Researcher: The target is UPF0102 protein B5F81_07885 from Muribaculaceae: MDGRRHSVGKAGEDAAAAYLESLGHEILARGWRNGHLEVDIISETGKYLHFVEVKTRFFPEVTPASAVNRAKMLNMCRAARAYLAMHPASKEVRFDVVAVSANDRGGAIIEYIEDAFLPFF

The starting binder is a nanobody, numbered sequentially along its chain: QVQLVESGGGLVQAGGSLRLSCAASGFTFSIKGSGWYRQAPGKEREFVAAIHRGGGKTYYADSVKGRFTISRDNAKNTVYLQMNSLKPEDTAVYYCAVFQSLSGGSNIVELYWGQGTQVTVSS

Structure prediction before any mutation:
């Protein structure tokens, strides 16, 4: 994915992390890398280990937050396996999306989609 | 428009206490959650505490558990952080954060930050 020009900036990732923390997530890692695999946020709740993609929406009313391509989904699965090989855990894995756009006041508009990679049916 | 005003910061000796307040006004829709964050010079902003709407669930960073208590007064639209047993390591600018639910039937929230209030703990 050629995502450098479309990747969320630090302020957007900070807003995503703040929202997850407000929901009771413990942030375990940000910008986690293993070789070419990357995960924007890894977090933990009581029952779940969350692998979170943070995406920027330039036009929130036009671009749905749930839009996720298959290649990204497969890379997130590979990243989760790599992470668990290094950090064994008994919690259920979830793949989530946080869509972020800046507001006019230094904050953000945030939509959180839990379990965004549910099977295509 | 939403406005957040933090107060209650200042200089205090180690072992002392402070109570921070964040008064929120201008909301059109319900507040889904609120929290406190802090940033020391040269460090990243870090999570301190959060409280969900209704005040039933609270969350704390490990570094402040047992010493800090977050609470809210819905009648005053104010979130508090009671800080006890303060340590020099607690020195930072403290920011409140508020998440307002947006109407329209979606689970979209808007994040607002306060301007920050300085807390300085001397030894």
């Amino acid at each position: 994915m050629d995502g450098r020009r479309h990747s969320v900036g630090k302020a957007g990732e900070d807003a995503a992390a703040a929202y997850l923390e407000s929901l009771g997530h413990e942030i375990l890692a940000r910008g986690w890398r293993n070789g070419h695999l990357e995960v924007d946020i890894i977090s933990e709740t009581g029952k779940y280990l969350h692998f979170v993609e943070v995406k920027t929406r330039f036009f929130p009313e036009v671009t749905p937050a749930s839009a996720v391509n298959r290649a990204k989904m497969l890379n997130m699965c590979r990243a989760a396996r790599a992470y668990l090989a290094m950090h064994p855990a008994s919690k259920e894995v979830r793949f989530d999306v946080v869509a972020v756009s800046a507001n006019d006041r230094g904050g953000a508009i945030i939509e959180y989609i839990e379990d965004a990679f549910l099977p295509f049916f | 428009q939403v406005q957040l005003v933090e107060s209650g910061g200042g200089l205090v000796q180690a072992g002392g206490s402070l109570r921070l307040s964040c008064a929120a006004s201008g909301f059109t829709f319900s507040i889904k959650g609120s929290g406190w964050y802090r940033q020391a010079p040269g460090k990243e902003r870090e999570f301190v505490a959060a409280i969900h709407r209704g005040g039933g669930k609270t969350y704390y960073a490990d570094s402040v558990k047992g010493r800090f208590t977050i609470s809210r007064d819905n009648a005053k639209n104010t979130v508090y952080l009671q800080m006890n047993s303060l340590k020099p390591e607690d020195t930072a600018v403290y920011y409140c954060a508020v998440f307002q639910s947006l109407s329209g039937g979606s689970n979209i929230v808007e994040l607002y930050w306060g301007q920050g209030t300085q807390v300085t703990v001397s030894s």

All structures and binding outcomes here come from computer predictions of the complex, not from measurements.

Say we engineer H52->I, F99->Y and S101->K into the binder. In CDR2, H52 grazes target S22 and L23. In CDR3, F99 rests against target A18, Y19, S22 and I110, while S101 makes no lasting contact. Is the prediction a gain, a loss or no real change in binding?

Modeller: A predicted loss, with no reliable pose for the complex. The mutant removes an imidazole, adds a hydroxyl and introduces a positive charge all at once, so no single substitution can be blamed.

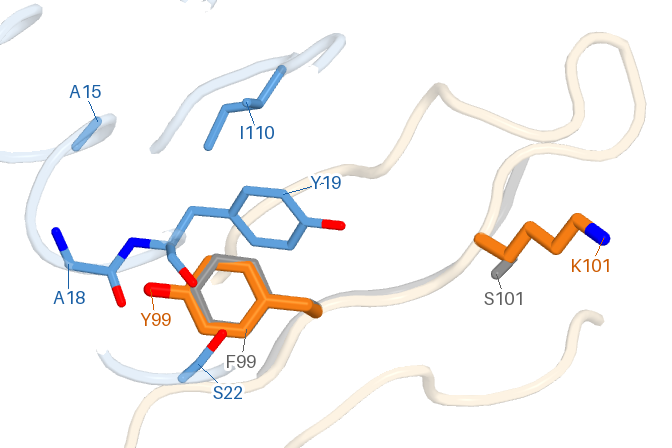
F99->Y and S101->K near target A18, Y19, S22 and I110, with old side chains gray, new ones orange and target residues blue. Here and below, any dashes link polar atoms that lie close in one sampled model; the discussion ignores those that don't recur across predictions.

Researcher: Binder L111, in CDR3, touches target A15, and its backbone hydrogen-bonds to target N103 and the backbone of A108. What's the predicted effect of L111->W on binding?

Modeller: Negative, strongly so. No dependable pose emerges. The backbone bonds probably fix where this side chain points, leaving too little room for an indole against the helix carrying A15.

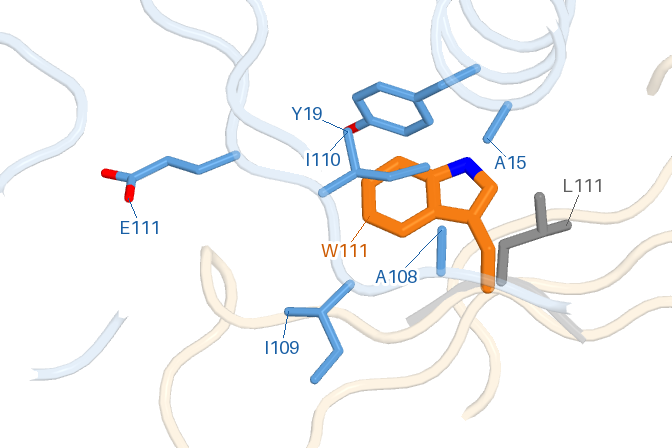
L111->W near target A15, A108 and I110, overlaid on the incumbent's pose.

Researcher: Next come H52->K, F99->G and L111->M, changing the binder's light touch on target S22 and L23, its ring against Y19 and its leucine against A15. Is this mutant predicted to outperform the incumbent, our best design so far?

Modeller: No, it is predicted to underperform badly, without a settled pose. Glycine discards the whole ring, a plausible cost, but lysine's charge or methionine's flexibility could also contribute.

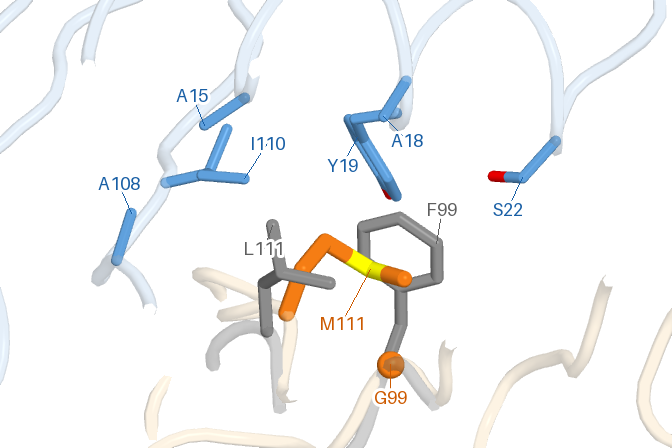
L111->M and F99->G near target A15, Y19 and I110, overlaid on the incumbent's pose.

Researcher: Say we combine F99->Q, N107->D and L111->I in CDR3. F99 and L111 meet the target's helix, while N107 brushes target I110, E111 and Y112. Gain, loss or no real change?

Modeller: A large predicted loss, and the binder cannot be placed reliably. Glutamine brings polarity to a greasy patch, aspartate may repel target E111, and isoleucine branches closer to the backbone than leucine. These possible costs cannot be separated here.

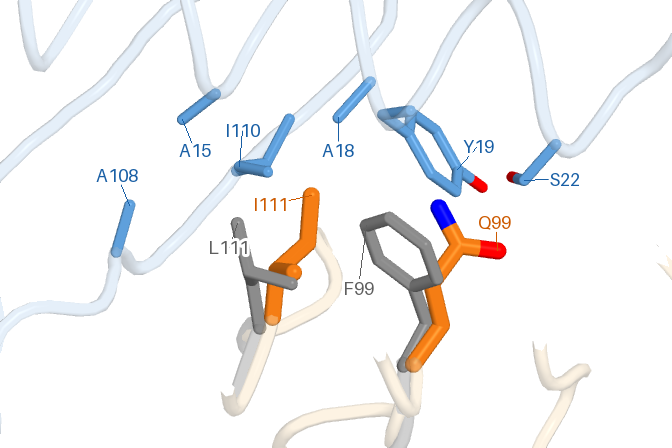
F99->Q and L111->I near target A15, Y19 and I110, overlaid on the incumbent's pose.

Researcher: What's the predicted effect of H52->L alone, where the binder's histidine just reaches target S22 and L23?

Modeller: Strongly negative, with no trustworthy pose. Leucine might seem a natural partner for L23, but a greasier side chain is apparently not enough. Histidine's faint contacts don't explain so large a drop.

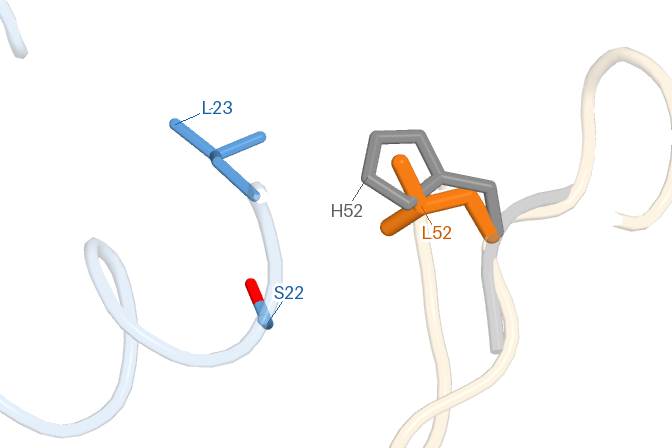
H52->L near target S22 and L23, overlaid on the incumbent's pose.

Researcher: Binder F99 spans the target's helix, at A18, Y19 and S22, and its strand, at I110. Does F99->R outperform the incumbent in the predictions?

Modeller: No, it falls far behind and yields no clear pose. Arginine probably brings a charge into a largely nonpolar patch that has no acidic partner for it.

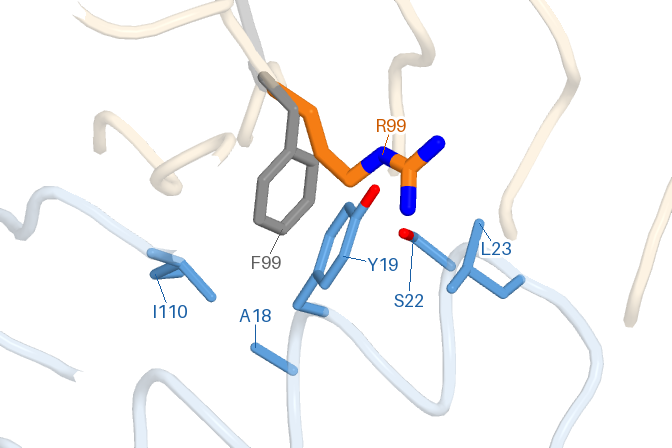
F99->R near target A18, Y19, S22 and I110, overlaid on the incumbent's pose.

Researcher: Say we put H52->E into the binder, at that marginal contact with target S22 and L23. Gain, loss or no real change?

Modeller: A large predicted loss, with the placement unresolved. An acid may sit poorly near target E21, but since neutral leucine also loses, charge is unlikely to be the whole story.

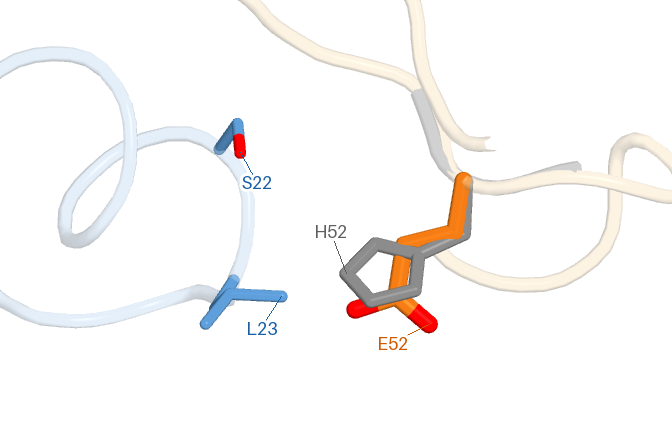
H52->E near target S22 and L23, overlaid on the incumbent's pose.

Researcher: Binder L111 meets target A15 with its side chain, and N103 and A108 with its backbone. What's the predicted effect of L111->G?

Modeller: Negative, by a wide margin, and no convincing pose remains. Glycine can still make backbone bonds, but it gives up the packing and loosens the chain. With tryptophan also losing, the site seems to need a side chain of about leucine's size.

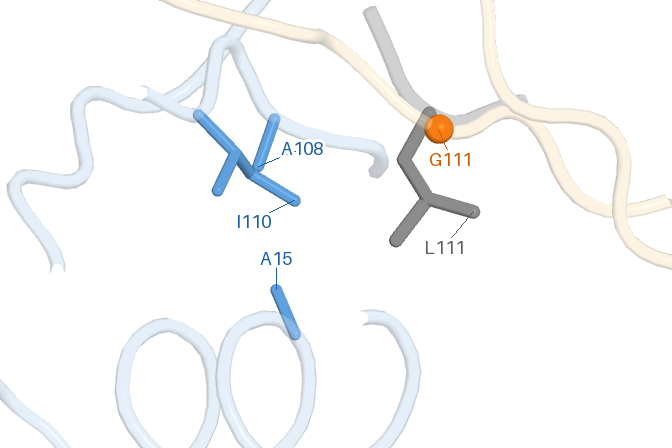
L111->G near target A15, A108 and I110, overlaid on the incumbent's pose.

Researcher: F99->L swaps the binder's ring against target A18, Y19, S22 and I110 for an aliphatic group. Is it predicted to outperform the incumbent?

Modeller: No, it is predicted to underperform, though less severely than arginine, and its pose is uncertain. Leucine keeps the nonpolar character but probably cannot cover the patch as a flat ring does.

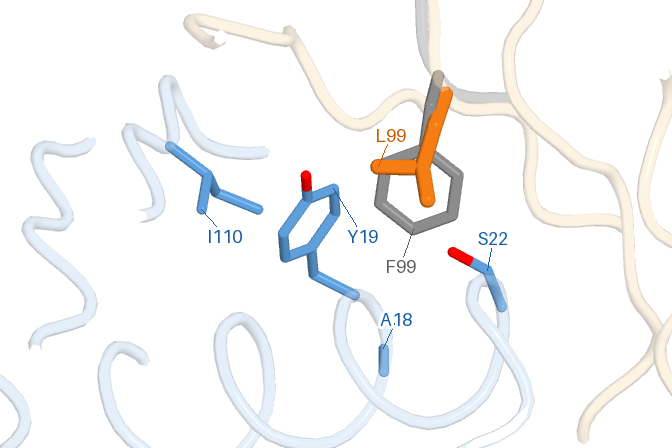
F99->L near target A18, Y19, S22 and I110.

Researcher: Say we engineer Y112->Q into the binder's CDR3, where the tyrosine skims target R105. Gain, loss or no real change?

Modeller: A large predicted gain, and this mutant becomes the incumbent. Q112 hydrogen-bonds to target N103 and the backbone of R105, while binder L102 gains contact with target I109. A flexible amide that both donates and accepts hydrogen bonds plausibly suits this polar loop.

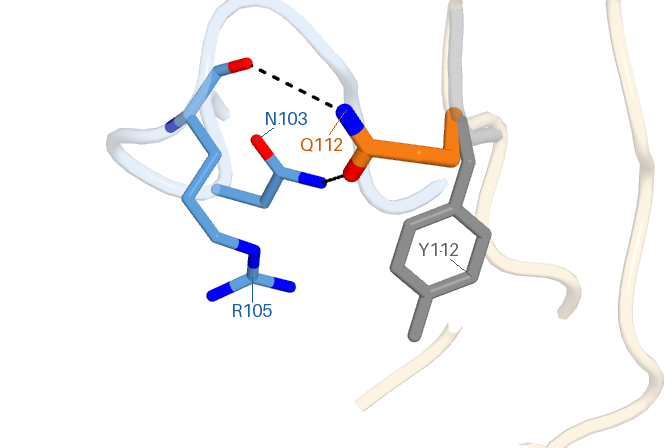
Y112->Q near target N103 and R105.

Researcher: With Q112 carried forward, binder F99 lies against target A18, Y19 and S22. What's the predicted effect of F99->Y alone?

Modeller: Sharply negative, with no credible pose. The only addition is a hydroxyl, which may lack room or a hydrogen-bond partner there. Neither being aromatic nor being nonpolar seems sufficient by itself.

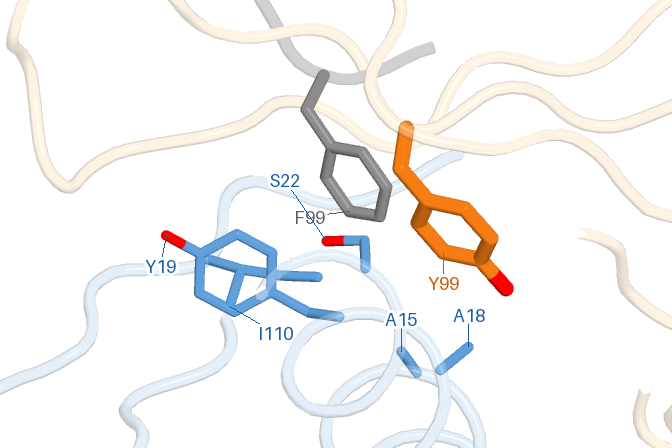
F99->Y near target A18, Y19 and S22.

Researcher: Now N107->S, I108->T and L111->E. Binder N107 hydrogen-bonds to the backbone of target Y112, binder I108 touches target E111, and binder L111 nestles against target A15 and I110 while keeping its backbone bonds. Is this mutant predicted to outperform the incumbent?

Modeller: No, it is predicted to do far worse, and finds no firm pose. Burying glutamate in leucine's place, near target D14, is a likely cost, though the two smaller side chains may also weaken the hold on the strand.

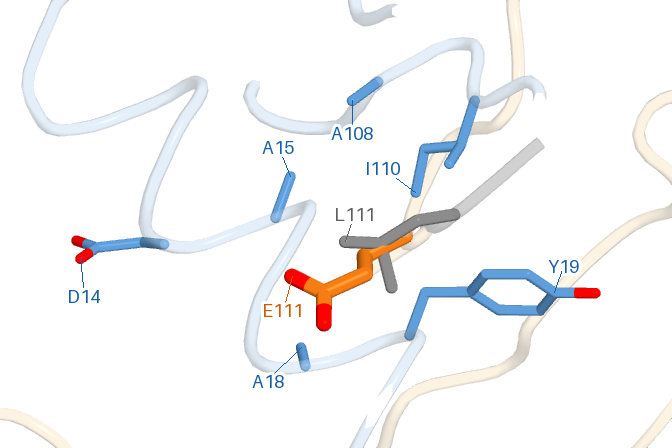
L111->E near target D14, A15 and I110, overlaid on the incumbent's pose.

Researcher: Binder V109, in CDR3, contacts target Y19 and I110 and pairs backbones with I110. Say we make V109->Q. Gain, loss or no real change?

Modeller: A large predicted loss. Q109 keeps the Y19 contact and the backbone pairing but loses the packing with I110. The pose shifts, and binder L111 loses its bond to target N103. Valine, compact and strand-favoring, probably seats this segment better than a long polar chain.

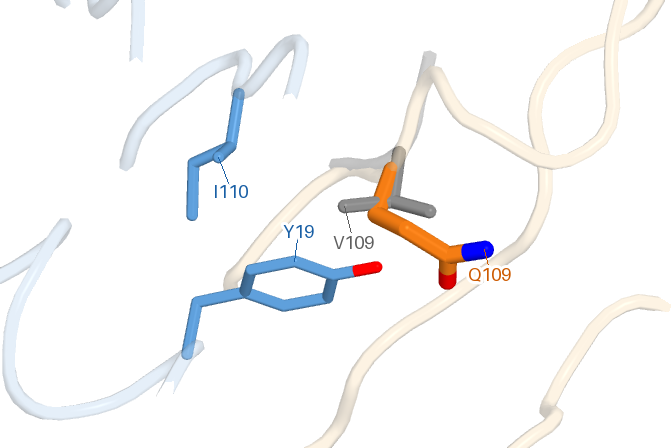
V109->Q near target Y19 and I110.

Researcher: Consider L102->I, I108->V and E110->D. Binder L102 and E110 both touch target I109, and binder I108 touches target E111. Binder E110 also hydrogen-bonds to target N103 and forms a salt bridge with R105. What's the predicted effect?

Modeller: Negative, heavily so, with no well-defined pose. Each substitution is conservative, but two shorten a side chain and one moves a branch. Reach and shape may matter along this strand, though no one change is isolated.

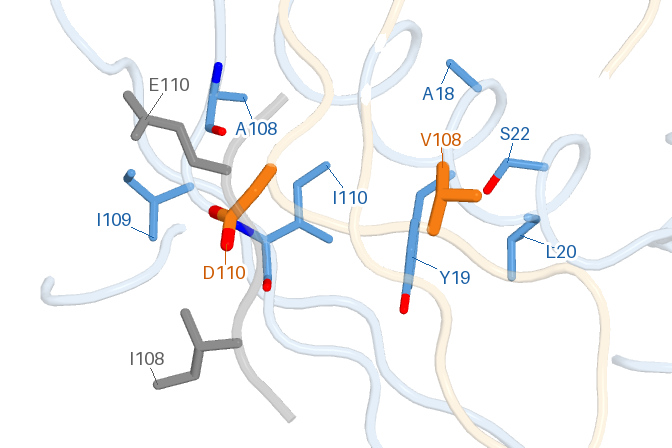
I108->V and E110->D near target A108, I109 and I110, overlaid on the incumbent's pose.

Researcher: Binder H52 still only grazes target S22 and L23. Is H52->R predicted to outperform the incumbent?

Modeller: Yes, it is predicted to outperform, and R52 joins Q112 in the new incumbent. Arginine lies against target L23, perhaps because its length allows packing while its charged tip stays in water. No salt bridge appears. The lysine mutant had other substitutions and lacked Q112, so it says little about charge here.

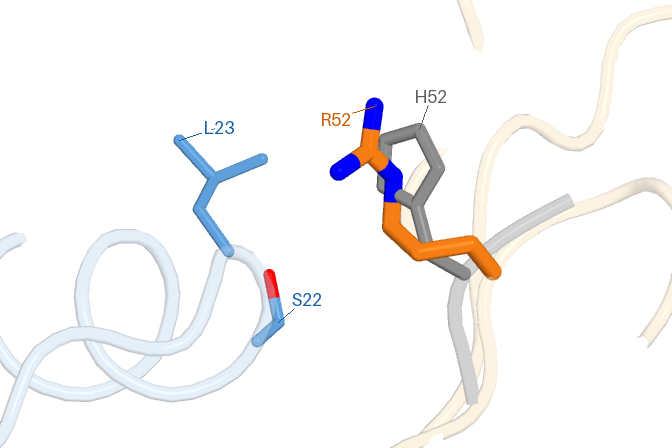
H52->R near target S22 and L23.

Researcher: Say we engineer G33->N into the binder's CDR1, where glycine has no consistent target contact. Gain, loss or no real change?

Modeller: A large predicted loss, leaving no reliable pose. No lost glycine contact accounts for it. A side chain here may disturb the loop as it currently sits.

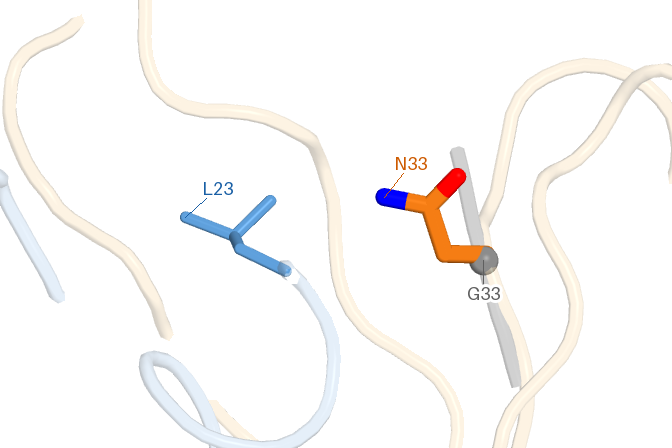
G33->N near target L23, overlaid on the incumbent's pose.

Researcher: Take G33->N together with S34->T and Q112->Y. Binder G33 and S34, both in CDR1, make no stable target contact, and binder Q112 now only brushes target N103 and R105. What's the predicted effect?

Modeller: Positive, and all three are kept. N33 touches and hydrogen-bonds to target S22, T34 makes no lasting contact, and the restored Y112 leans on target R105. Binder K32 gains a hydrogen bond to target Y19, and binder N107 pairs backbones with target Y112, while binder L102 leaves target I109. Since G33->N loses alone, its effect depends on its companions. Threonine might reshape CDR1 to accommodate it, but no substitution can take sole credit.

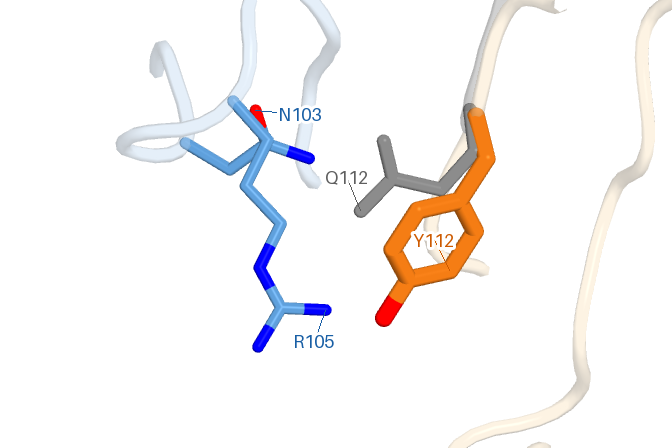
Q112->Y near target N103 and R105.

Researcher: Which design is best overall?

Modeller: That last mutant, with a confidently modelled interface and far better predicted binding than the start. Its net changes are G33->N, S34->T and H52->R, and its sequence is: QVQLVESGGGLVQAGGSLRLSCAASGFTFSIKNTGWYRQAPGKEREFVAAIRRGGGKTYYADSVKGRFTISRDNAKNTVYLQMNSLKPEDTAVYYCAVFQSLSGGSNIVELYWGQGTQVTVSS

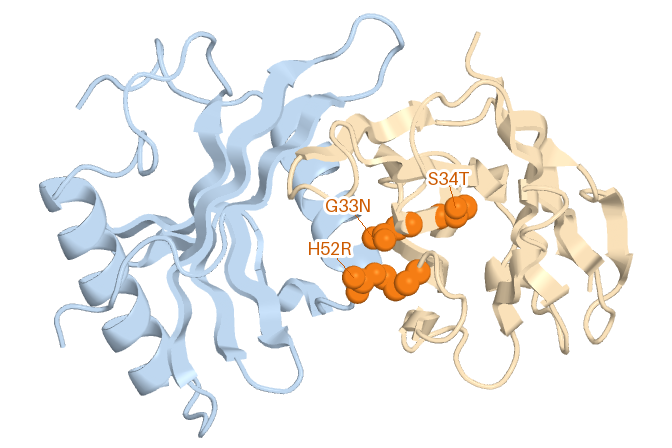
The whole final complex, with the target pale blue, the binder pale orange and side chains that differ from the start as orange spheres.

Researcher: What does this target want from a binder?

Modeller: The predictions favor a CDR3 that pairs backbones with the target's strand at A108, I110 and Y112 while covering the adjoining helix at A15, A18, Y19 and S22. That calls for closely fitted nonpolar side chains on the binder: phenylalanine at 99, valine at 109 and leucine at 111. Every mutant altering one of these is predicted to lose, so avoid charge, added polarity and changes of size there.

Around that core, the favored design keeps binder N107, I108 and E110 along the strand. Its framework helps too, with Y37 and W113 on target A18, F47 on E21, and E44 in a salt bridge with K10.

The predicted gains come at the edges. Binder position 52 favors arginine, although its contact with target L23 does not persist in the final model, and leucine and glutamate are best avoided. Position 112 takes glutamine or tyrosine beside the target's N103 and R105 loop, depending on context. Asparagine at 33 offers target S22 a hydrogen bond, but the predictions favor it only in the company of binder T34 and Y112.